Client: The target is an NADPH-dependent FMN reductase from Bacteroidota.

Target sequence: MSMRLLTIGASSSRKSINRAFAIWAGQQFDADLDDVDLNDFEMPIYSEDRQAESGIPSLAHDFKSKIKACDGIIVSFAEHNGSYTAAFKNIIDWVSVIDKELWEQKPMLLLSTSPGRRGGKTLLELAVNDFPLRAGRVCAHFALPSFYANFENGIKDQTIRLEFDIAAGALREAIAASASTSY

Starting minibinder sequence: SRRREMVAAAAELYRLQYEVLRIGGGDPEGRALLERISELLENIQDQSIESLDEAIEELREAIRELEESQ

Modelled complex:
């Protein structure tokens, strides 16, 4: 049976390098990919008033269903002002009111990249600390610096690629371990 | 192979990191463990498998002690 991976480029940009990186990362697995475009999940900015007046948007339930259906999750973060993009944060805000265990203990690989030398590392470190609080089982993380210099249909440098392969391998082992404990 | 063993070691280090974050990453002992794990992951390609295995066993014991103290 083929594993199912949810891949999320955590940016609403139509030319998102993080979506490209997340998809490519998922392609390194023997897996069926469910690629998320955040533009398909545009919802009003979360507020308690909107929830009370109109309920939880069906798109939030659709996103939660994708989490529930997968065997593992790969997220590549765009960093806006040292934090998540507004588009990603808004999805998280809406989905979190469905269930505080937002990520449902799914094995996760957290990635980041940017054109700069930091590769989104500040946000990646924040996310690694944050995701476990919402039931995200962070199995590995990796930041790809200088996307345009280091990425062309894959990670170009062998040393950088090995770092990624190690992180990806850790996710693969975590997914395999979960499958062996399932009935 | 060395790559497969390194992947296994990394997977275990990430698992231990997740465990510390759940138990008490804010506690001074938890923060020290997180720093140690982060250092090992950052330098994983420079470590021998034997050194990684020894560090992992030390971490497991320290985490067990942290968990019992909670």
């Amino acid at each position: 049976m083929s594993m199912r991976l949810l891949t999320i480029g955590a940016s609403s940009s139509r030319k998102s390098i993080n979506r490209a990186f997340a998809i490519w990362a998922g392609q390194q697995f023997d897996a069926d990919l469910d690629d998320v475009d955040l533009n398909d999940f545009e919802m009003p900015i979360y507020s308690e008033d909107r929830q009370a007046e109109s309920g939880i948007p069906s798109l939030a339930h659709d996103f939660k269903s994708k989490i529930k259906a997968c065997d593992g999750i790969i997220v590549s973060f765009a960093e806006h002002n040292g934090s998540y993009t507004a588009a990603f944060k808004n999805i998280i805000d809406w989905v979190s009111v469905i269930d505080k265990e937002l990520w449902e203990q799914k094995p996760m690989l957290l990635l980041s990249t940017s054109p700069g030398r930091r590769g989104g590392k500040t946000l990646l470190e924040l996310a690694v600390n944050d995701f476990p609080l919402r039931a995200g089982r962070v199995c590995a993380h990796f930041a790809l610096p200088s996307f345009y210099a280091n990425f062309e249909n894959g990670i170009k440098d062998q040393t950088i690629r090995l770092e990624f392969d190690i992180a990806a391998g850790a996710l693969r082992e975590a997914i395999a371990a979960s499958a062996s404990t399932s009935y | 192979s060395r790559r497969r063993e390194m992947v296994a070691a990394a997977a275990e280090l990430y698992r231990l990191q997740y465990e510390v974050l759940r138990i008490g990453g804010g506690d001074p002992e938890g923060r020290a463990l997180l720093e140690r794990i982060s250092e090992l992951l950052e330098n994983i390609q420079d470590q021998s498998i034997e050194s990684l295995d020894e560090a992992i066993e030390e971490l497991r014991e320290a985490i067990r002690e942290l968990e019992e103290s909670q």

Consultant: All structures and binding outcomes here are computed predictions, not measurements.

Client: Estimate whether editing the binder with p.Val7Ala and p.Ala10Met improves, impairs or maintains binding.

Consultant: It likely impairs predicted binding, severely. In the binder's first helix, Val7 rests against target Gly169, and Ala10 grazes target Ile166. With one shrunk and the other enlarged, the binder has no reliable placement. The starting sequence remains the working design.

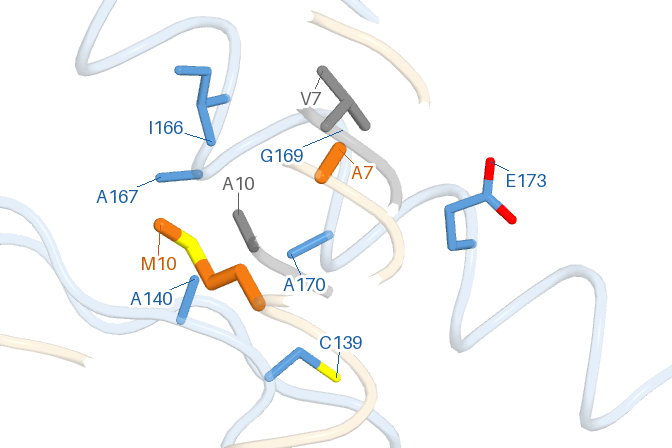
Edits p.Val7Ala and p.Ala10Met near target Ile166, Gly169 and Ala170, with old side chains gray, new ones orange and target residues blue. Throughout, dashed lines are the polar contacts of just the one model drawn; a bond that most other predictions lack is treated as absent in the text.

Client: Will p.Arg15Glu with p.Gly25Arg let the binder engage the target more strongly?

Consultant: No, much less strongly, by prediction. Neither binder Arg15, in the first helix, nor Gly25, in the loop, touches the target consistently, so contacts don't explain why this variant lacks a dependable pose.

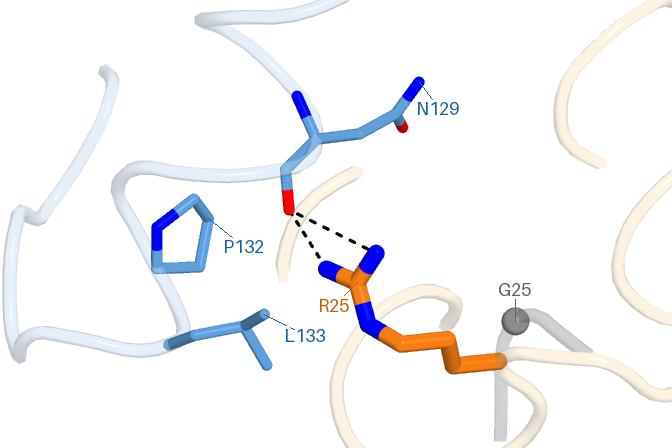
Edit p.Gly25Arg near target Asn129, Pro132 and Leu133.

Client: Does the variant with p.Met6Arg and p.Ala11Gln enhance binding?

Consultant: No, it greatly reduces predicted binding. Along the binder's first helix, Met6 lies against target Ile166, and Ala11 against target Ala170 and Glu173. The variant cannot be placed with confidence, perhaps because long polar side chains suit these largely nonpolar contacts poorly.

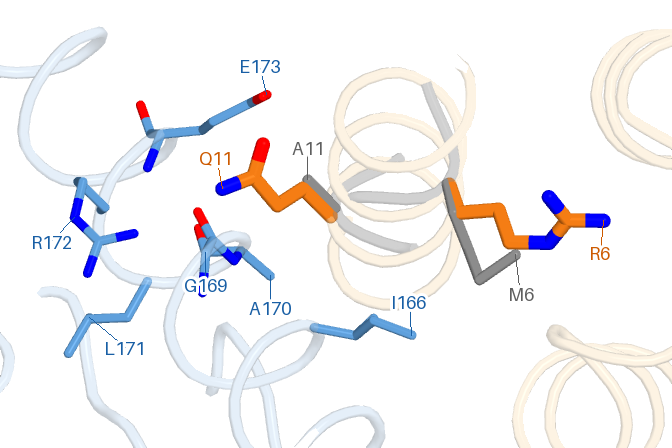
Edits p.Met6Arg and p.Ala11Gln, overlaid on the working design's pose, near target Ile166, Ala170 and Glu173.

Client: Is the interaction likely to be reinforced by p.Arg3Leu with p.Tyr14Met?

Consultant: No, it is predicted to be badly undermined. In the binder's first helix, Arg3 forms a salt bridge with target Asp165. Binder Tyr14 covers target Cys139, Ala140, His141 and Ala170, and hydrogen-bonds to the His141 backbone. Methionine lacks both ring and hydroxyl, which may help explain the variant's uncertain pose.

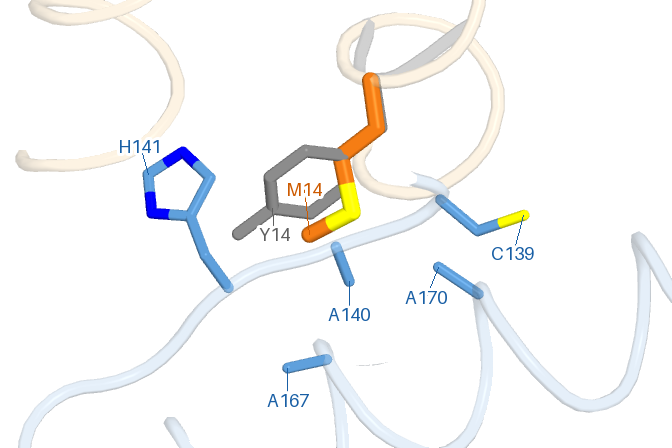
Edit p.Tyr14Met, overlaid on the working design's pose, near target Cys139, Ala140 and His141.

Client: Estimate what p.Arg3Thr alone does to binding.

Consultant: It likely impairs it, with a large predicted loss. Short, neutral threonine cannot reproduce the salt bridge to target Asp165, and no trustworthy pose emerges. This particular interface may depend on that charge pair.

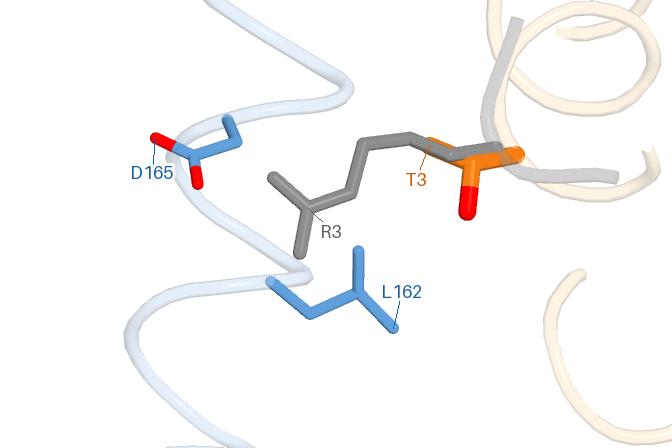
Edit p.Arg3Thr near target Leu162 and Asp165.

Client: Will p.Ala10Met alone let the binder engage more strongly?

Consultant: No, far less strongly, as modelled. Binder Ala10 only brushes target Ile166, and with methionine the placement becomes unreliable. The design as it stands may not accommodate the extra bulk.

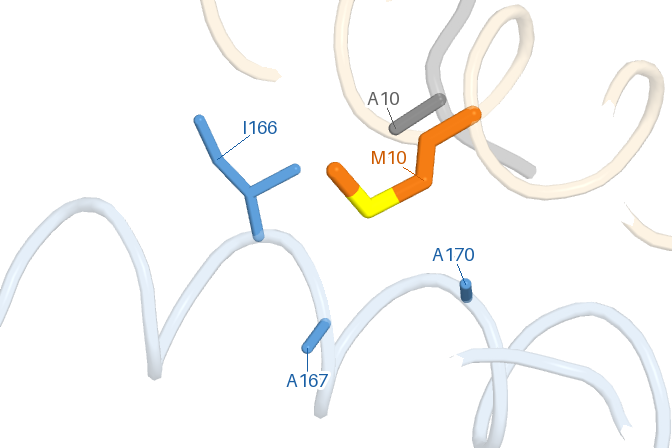
Edit p.Ala10Met near target Ile166, Ala167 and Ala170.

Client: Does p.Gly25Arg by itself enhance binding?

Consultant: No, it reduces predicted binding. The binder's loop glycine has no lasting contact to lose, yet the variant finds no convincing pose. The contacts leave this unexplained.

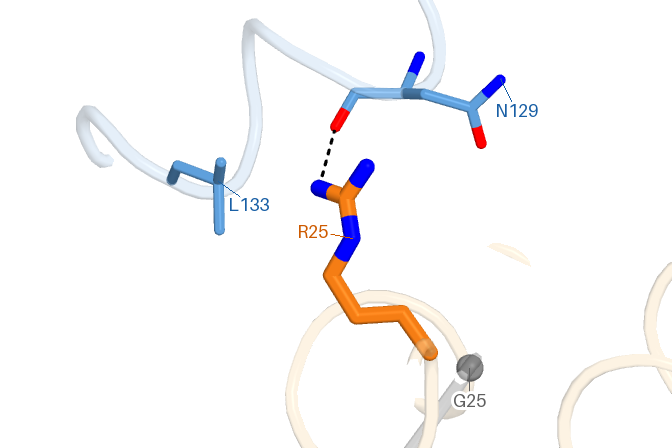
Edit p.Gly25Arg near target Asn129 and Leu133.

Client: Is the interaction likely to be reinforced by p.Arg3Lys with p.Tyr14Ile?

Consultant: No, the modelled interaction is heavily undermined. Lysine keeps the positive charge that pairs with target Asp165, but isoleucine offers neither tyrosine's flat ring nor its hydrogen bond to target His141. The pose is uncertain, and losing tyrosine is a plausible cause, though neither edit is isolated.

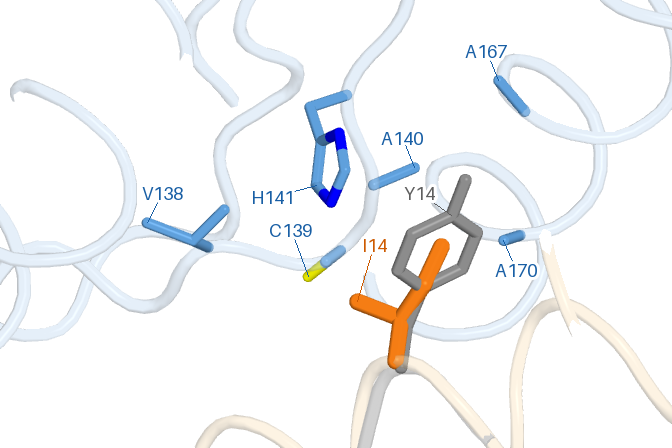
Edit p.Tyr14Ile, overlaid on the working design's pose, near target Cys139, Ala140 and His141.

Client: Estimate whether p.Tyr18Arg improves, impairs or maintains binding.

Consultant: It likely impairs predicted binding. Tyr18, on the binder's first helix, hydrogen-bonds to target Gln105 and leans on target Pro132 and Arg137. Arginine yields no reliable pose, possibly because it removes a ring from the proline and brings like charges together.

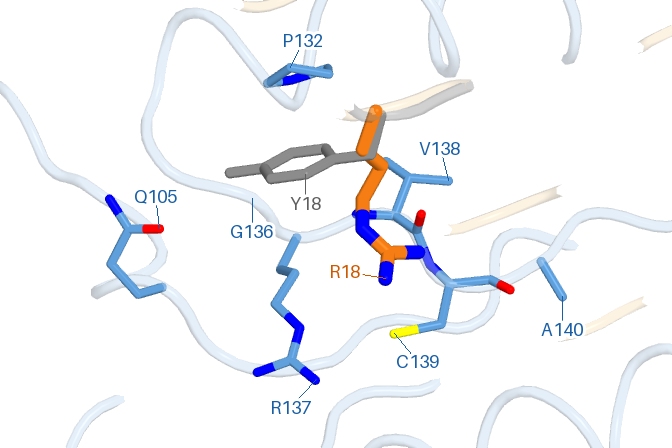
Edit p.Tyr18Arg, overlaid on the working design's pose, near target Gln105, Pro132 and Arg137.

Client: Will p.Gly30Ala with p.Gln45Glu let the binder engage more strongly?

Consultant: No, it is expected to engage less strongly. Both sit in the binder's second helix, where Gly30 makes no regular contact and Gln45 meets target Leu162. The variant's placement is doubtful. A charge beside leucine could be unfavorable, but either edit may be responsible.

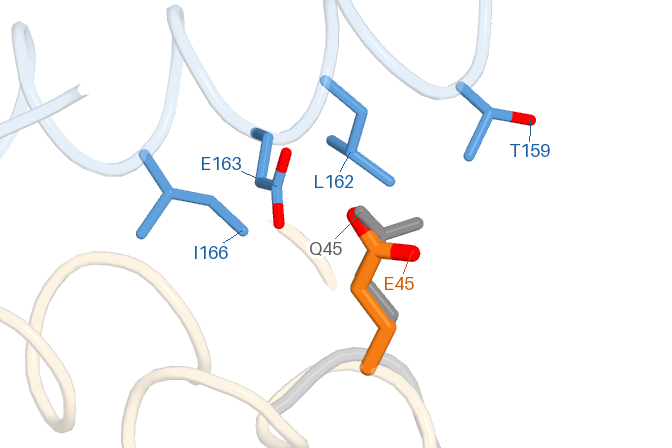
Edit p.Gln45Glu near target Leu162, Glu163 and Ile166.

Client: Does the p.Leu21Phe variant enhance binding?

Consultant: No, it sharply reduces computed binding. Leu21, late in the binder's first helix, lightly touches target Val128, Asn129 and Pro132. Phenylalanine leaves no credible pose, so its rigid ring may fit poorly here. The working design is still the starting sequence.

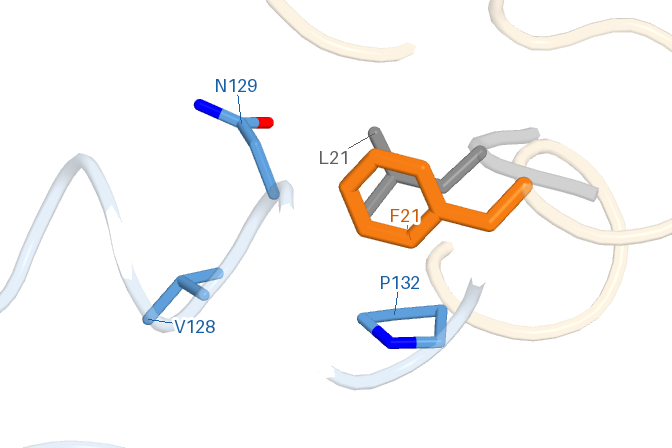
Edit p.Leu21Phe near target Val128, Asn129 and Pro132.

Client: Is the interaction likely to be reinforced by p.Met6Leu with p.Gln17Arg?

Consultant: Yes, it is predicted to be reinforced. Binder Leu6 keeps methionine's nonpolar contact with target Ile166. In the same helix, Gln17 only skims target Val128 and His141, whereas the longer Arg17 hydrogen-bonds to target Asn129.

Elsewhere, binder Tyr14 gains a hydrogen bond to target His141 while losing contact with Ala170, and binder Gln45 reaches target Ile166. The added hydrogen bonds may explain the gain, but the edits share the credit. Both enter the working design.

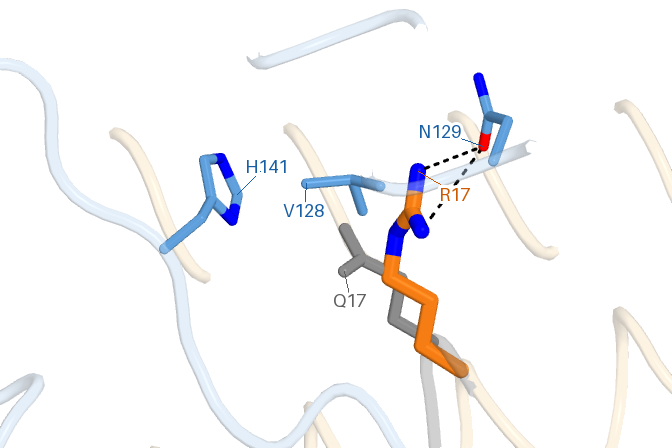
Edit p.Gln17Arg near target Val128, Asn129 and His141.

Client: Estimate whether p.Arg3Thr improves, impairs or maintains binding in this working design.

Consultant: It likely improves predicted binding. Binder Arg3 lies against target Asp165 and forms the salt bridge, while Thr3 merely grazes target Leu162, so contacts don't account for the gain. The same edit is very damaging in the starting sequence; perhaps Leu6 and Arg17 now anchor the helix well enough to make the bridge dispensable. Thr3 is kept.

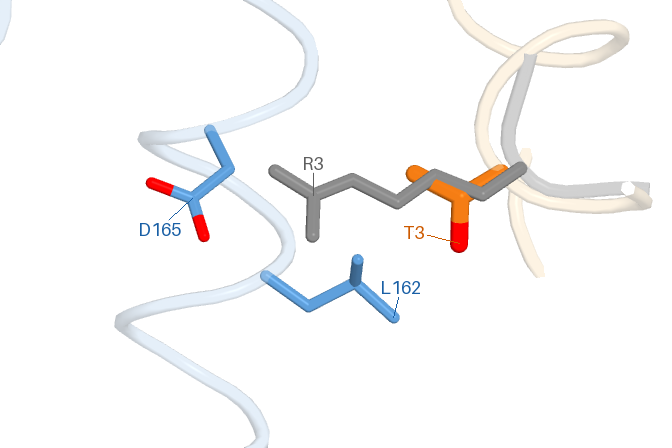
Edit p.Arg3Thr beside target Leu162 and Asp165.

Client: Will p.Val7Ala with p.Leu21Ile let the binder engage more strongly?

Consultant: Yes, more strongly, by prediction. Binder Val7 touches target Gly169 and Glu173, whereas Ala7 settles against Ile166 and Gly169. Binder Ile21 keeps leucine's contact with target Pro132 and adds Leu133.

Binder Thr3 also meets target Leu162, binder Tyr14 reaches target Val138, and binder Arg22 forms a salt bridge with target Glu101. A smaller side chain near one end and a reshaped one near the other may seat the whole helix better. Both edits carry forward.

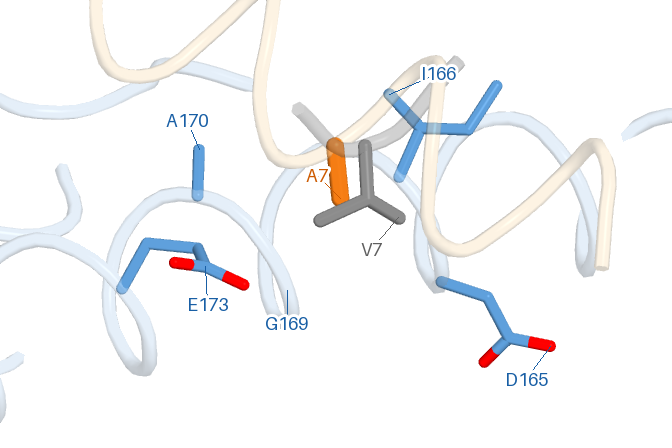
Edit p.Val7Ala near target Ile166, Gly169 and Glu173.

Client: Does the variant with p.Ala8Arg and p.Ala10Met enhance binding?

Consultant: Yes, it enhances predicted binding. In the binder's first helix, Arg8 keeps alanine's contact with target Glu173 and adds a salt bridge to it. Binder Ala10 hardly reaches target Ile166 and Ala170, while Met10 spreads across both and Ala167, a nonpolar patch suited to its flexible chain.

Binder Arg17 gains a hydrogen bond to the target's Val128 backbone, and binder Tyr18 meets target Ala135. In exchange, binder Ala11 leaves target Glu173, and binder Tyr14 loses its packing and backbone hydrogen bond with target His141. Methionine alone harms the starting sequence, so its fit here may depend on Arg8 or the earlier edits. Both join the working design.

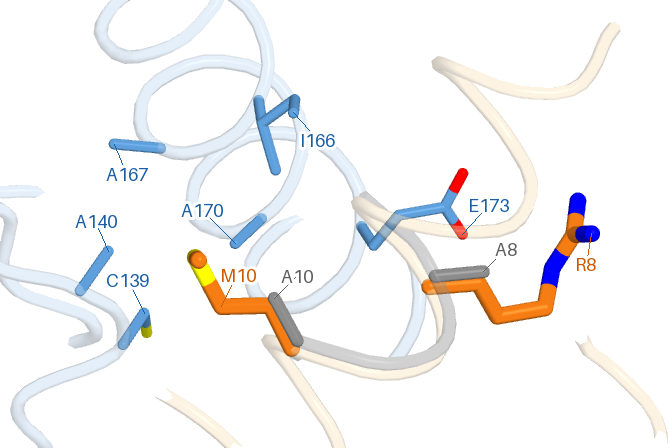
Edits p.Ala8Arg and p.Ala10Met near target Ile166, Ala167, Ala170 and Glu173.

Client: Is the interaction likely to be reinforced by p.Val20Thr with p.Gly25Arg?

Consultant: No, the predicted interaction is left about as is. Position 20, in the binder's first helix, makes no sustained contact as valine or threonine. In the loop, Arg25 just brushes target Leu133, adding little over glycine. Neither edit is kept.

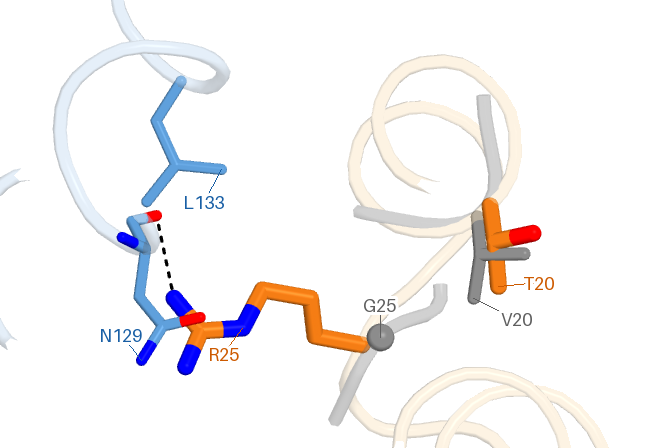
Edits p.Val20Thr and p.Gly25Arg with target Asn129 and Leu133.

Client: Estimate whether p.Glu29Ala improves, impairs or maintains binding.

Consultant: It likely maintains predicted binding. Neither glutamate nor alanine at this position in the binder's second helix has a stable target contact, which probably explains the indifference. The working design is unchanged.

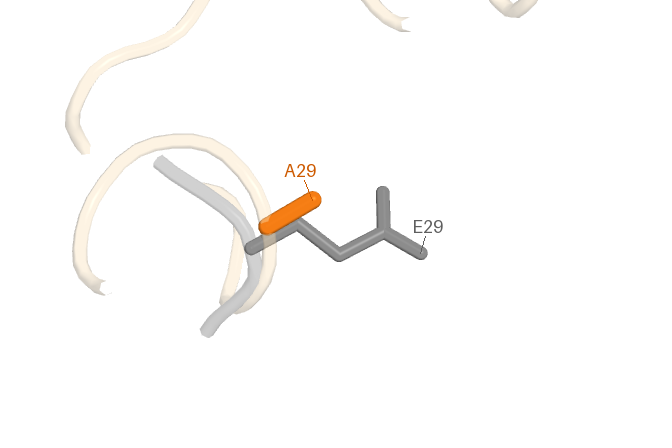
Edit p.Glu29Ala, with no target residue close enough to be drawn.

Client: Which design is best overall?

Consultant: The one carrying p.Arg3Thr, p.Met6Leu, p.Val7Ala, p.Ala8Arg, p.Ala10Met, p.Gln17Arg and p.Leu21Ile. It is predicted to bind far better than the start, with a confidently modelled interface.

Final sequence: SRTRELARAMAELYRLRYEVIRIGGGDPEGRALLERISELLENIQDQSIESLDEAIEELREAIRELEESQ

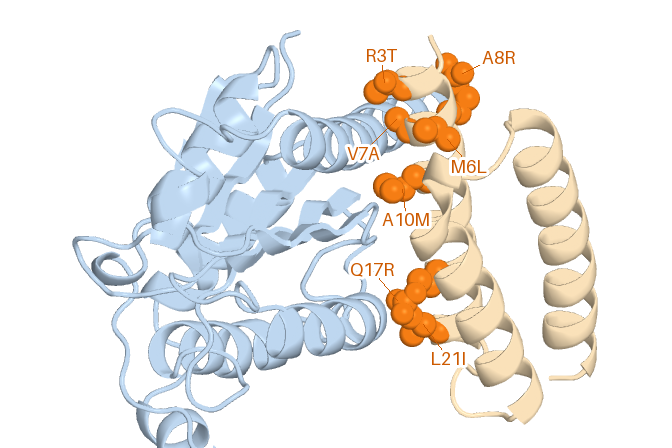
The whole final complex, with the target pale blue, the binder pale orange and side chains that differ from the start as orange spheres.

Client: What does this target want from a binder?

Consultant: The predictions favor one main helix with a nonpolar face against the target's stretch from Ile166 to Ala170. Binder Leu6 and Met10 supply the bulk, while small Ala7 and Ala11 sit against target Gly169 and Ala170. Gln45, from the binder's second helix, also touches target Ile166.

Further along, they favor tyrosines: binder Tyr14 covers target Val138 to Ala140 and hydrogen-bonds to His141, and binder Tyr18 lies over target Pro132 and Ala135 to Arg137. The binder's aliphatic Ile21 meets target Pro132 and Leu133. Around this core, binder arginines add polar links: Arg8 to target Glu173, Arg17 to target Val128 and Asn129, and Arg22 to target Glu101 and the Pro132 backbone.

The predictions disfavor arginine at binder position 18 and phenylalanine at 21. Replacing Tyr14, putting long polar residues at 6 and 11, or placing glutamate at 45 also looks risky, though that evidence comes from paired edits. Changes at positions without regular contacts bring no predicted gain. All the losses arise in the starting sequence, however, and context matters: Thr3, Ala7 and Met10 each appear in poor variants there, yet belong to the design the predictions favor most.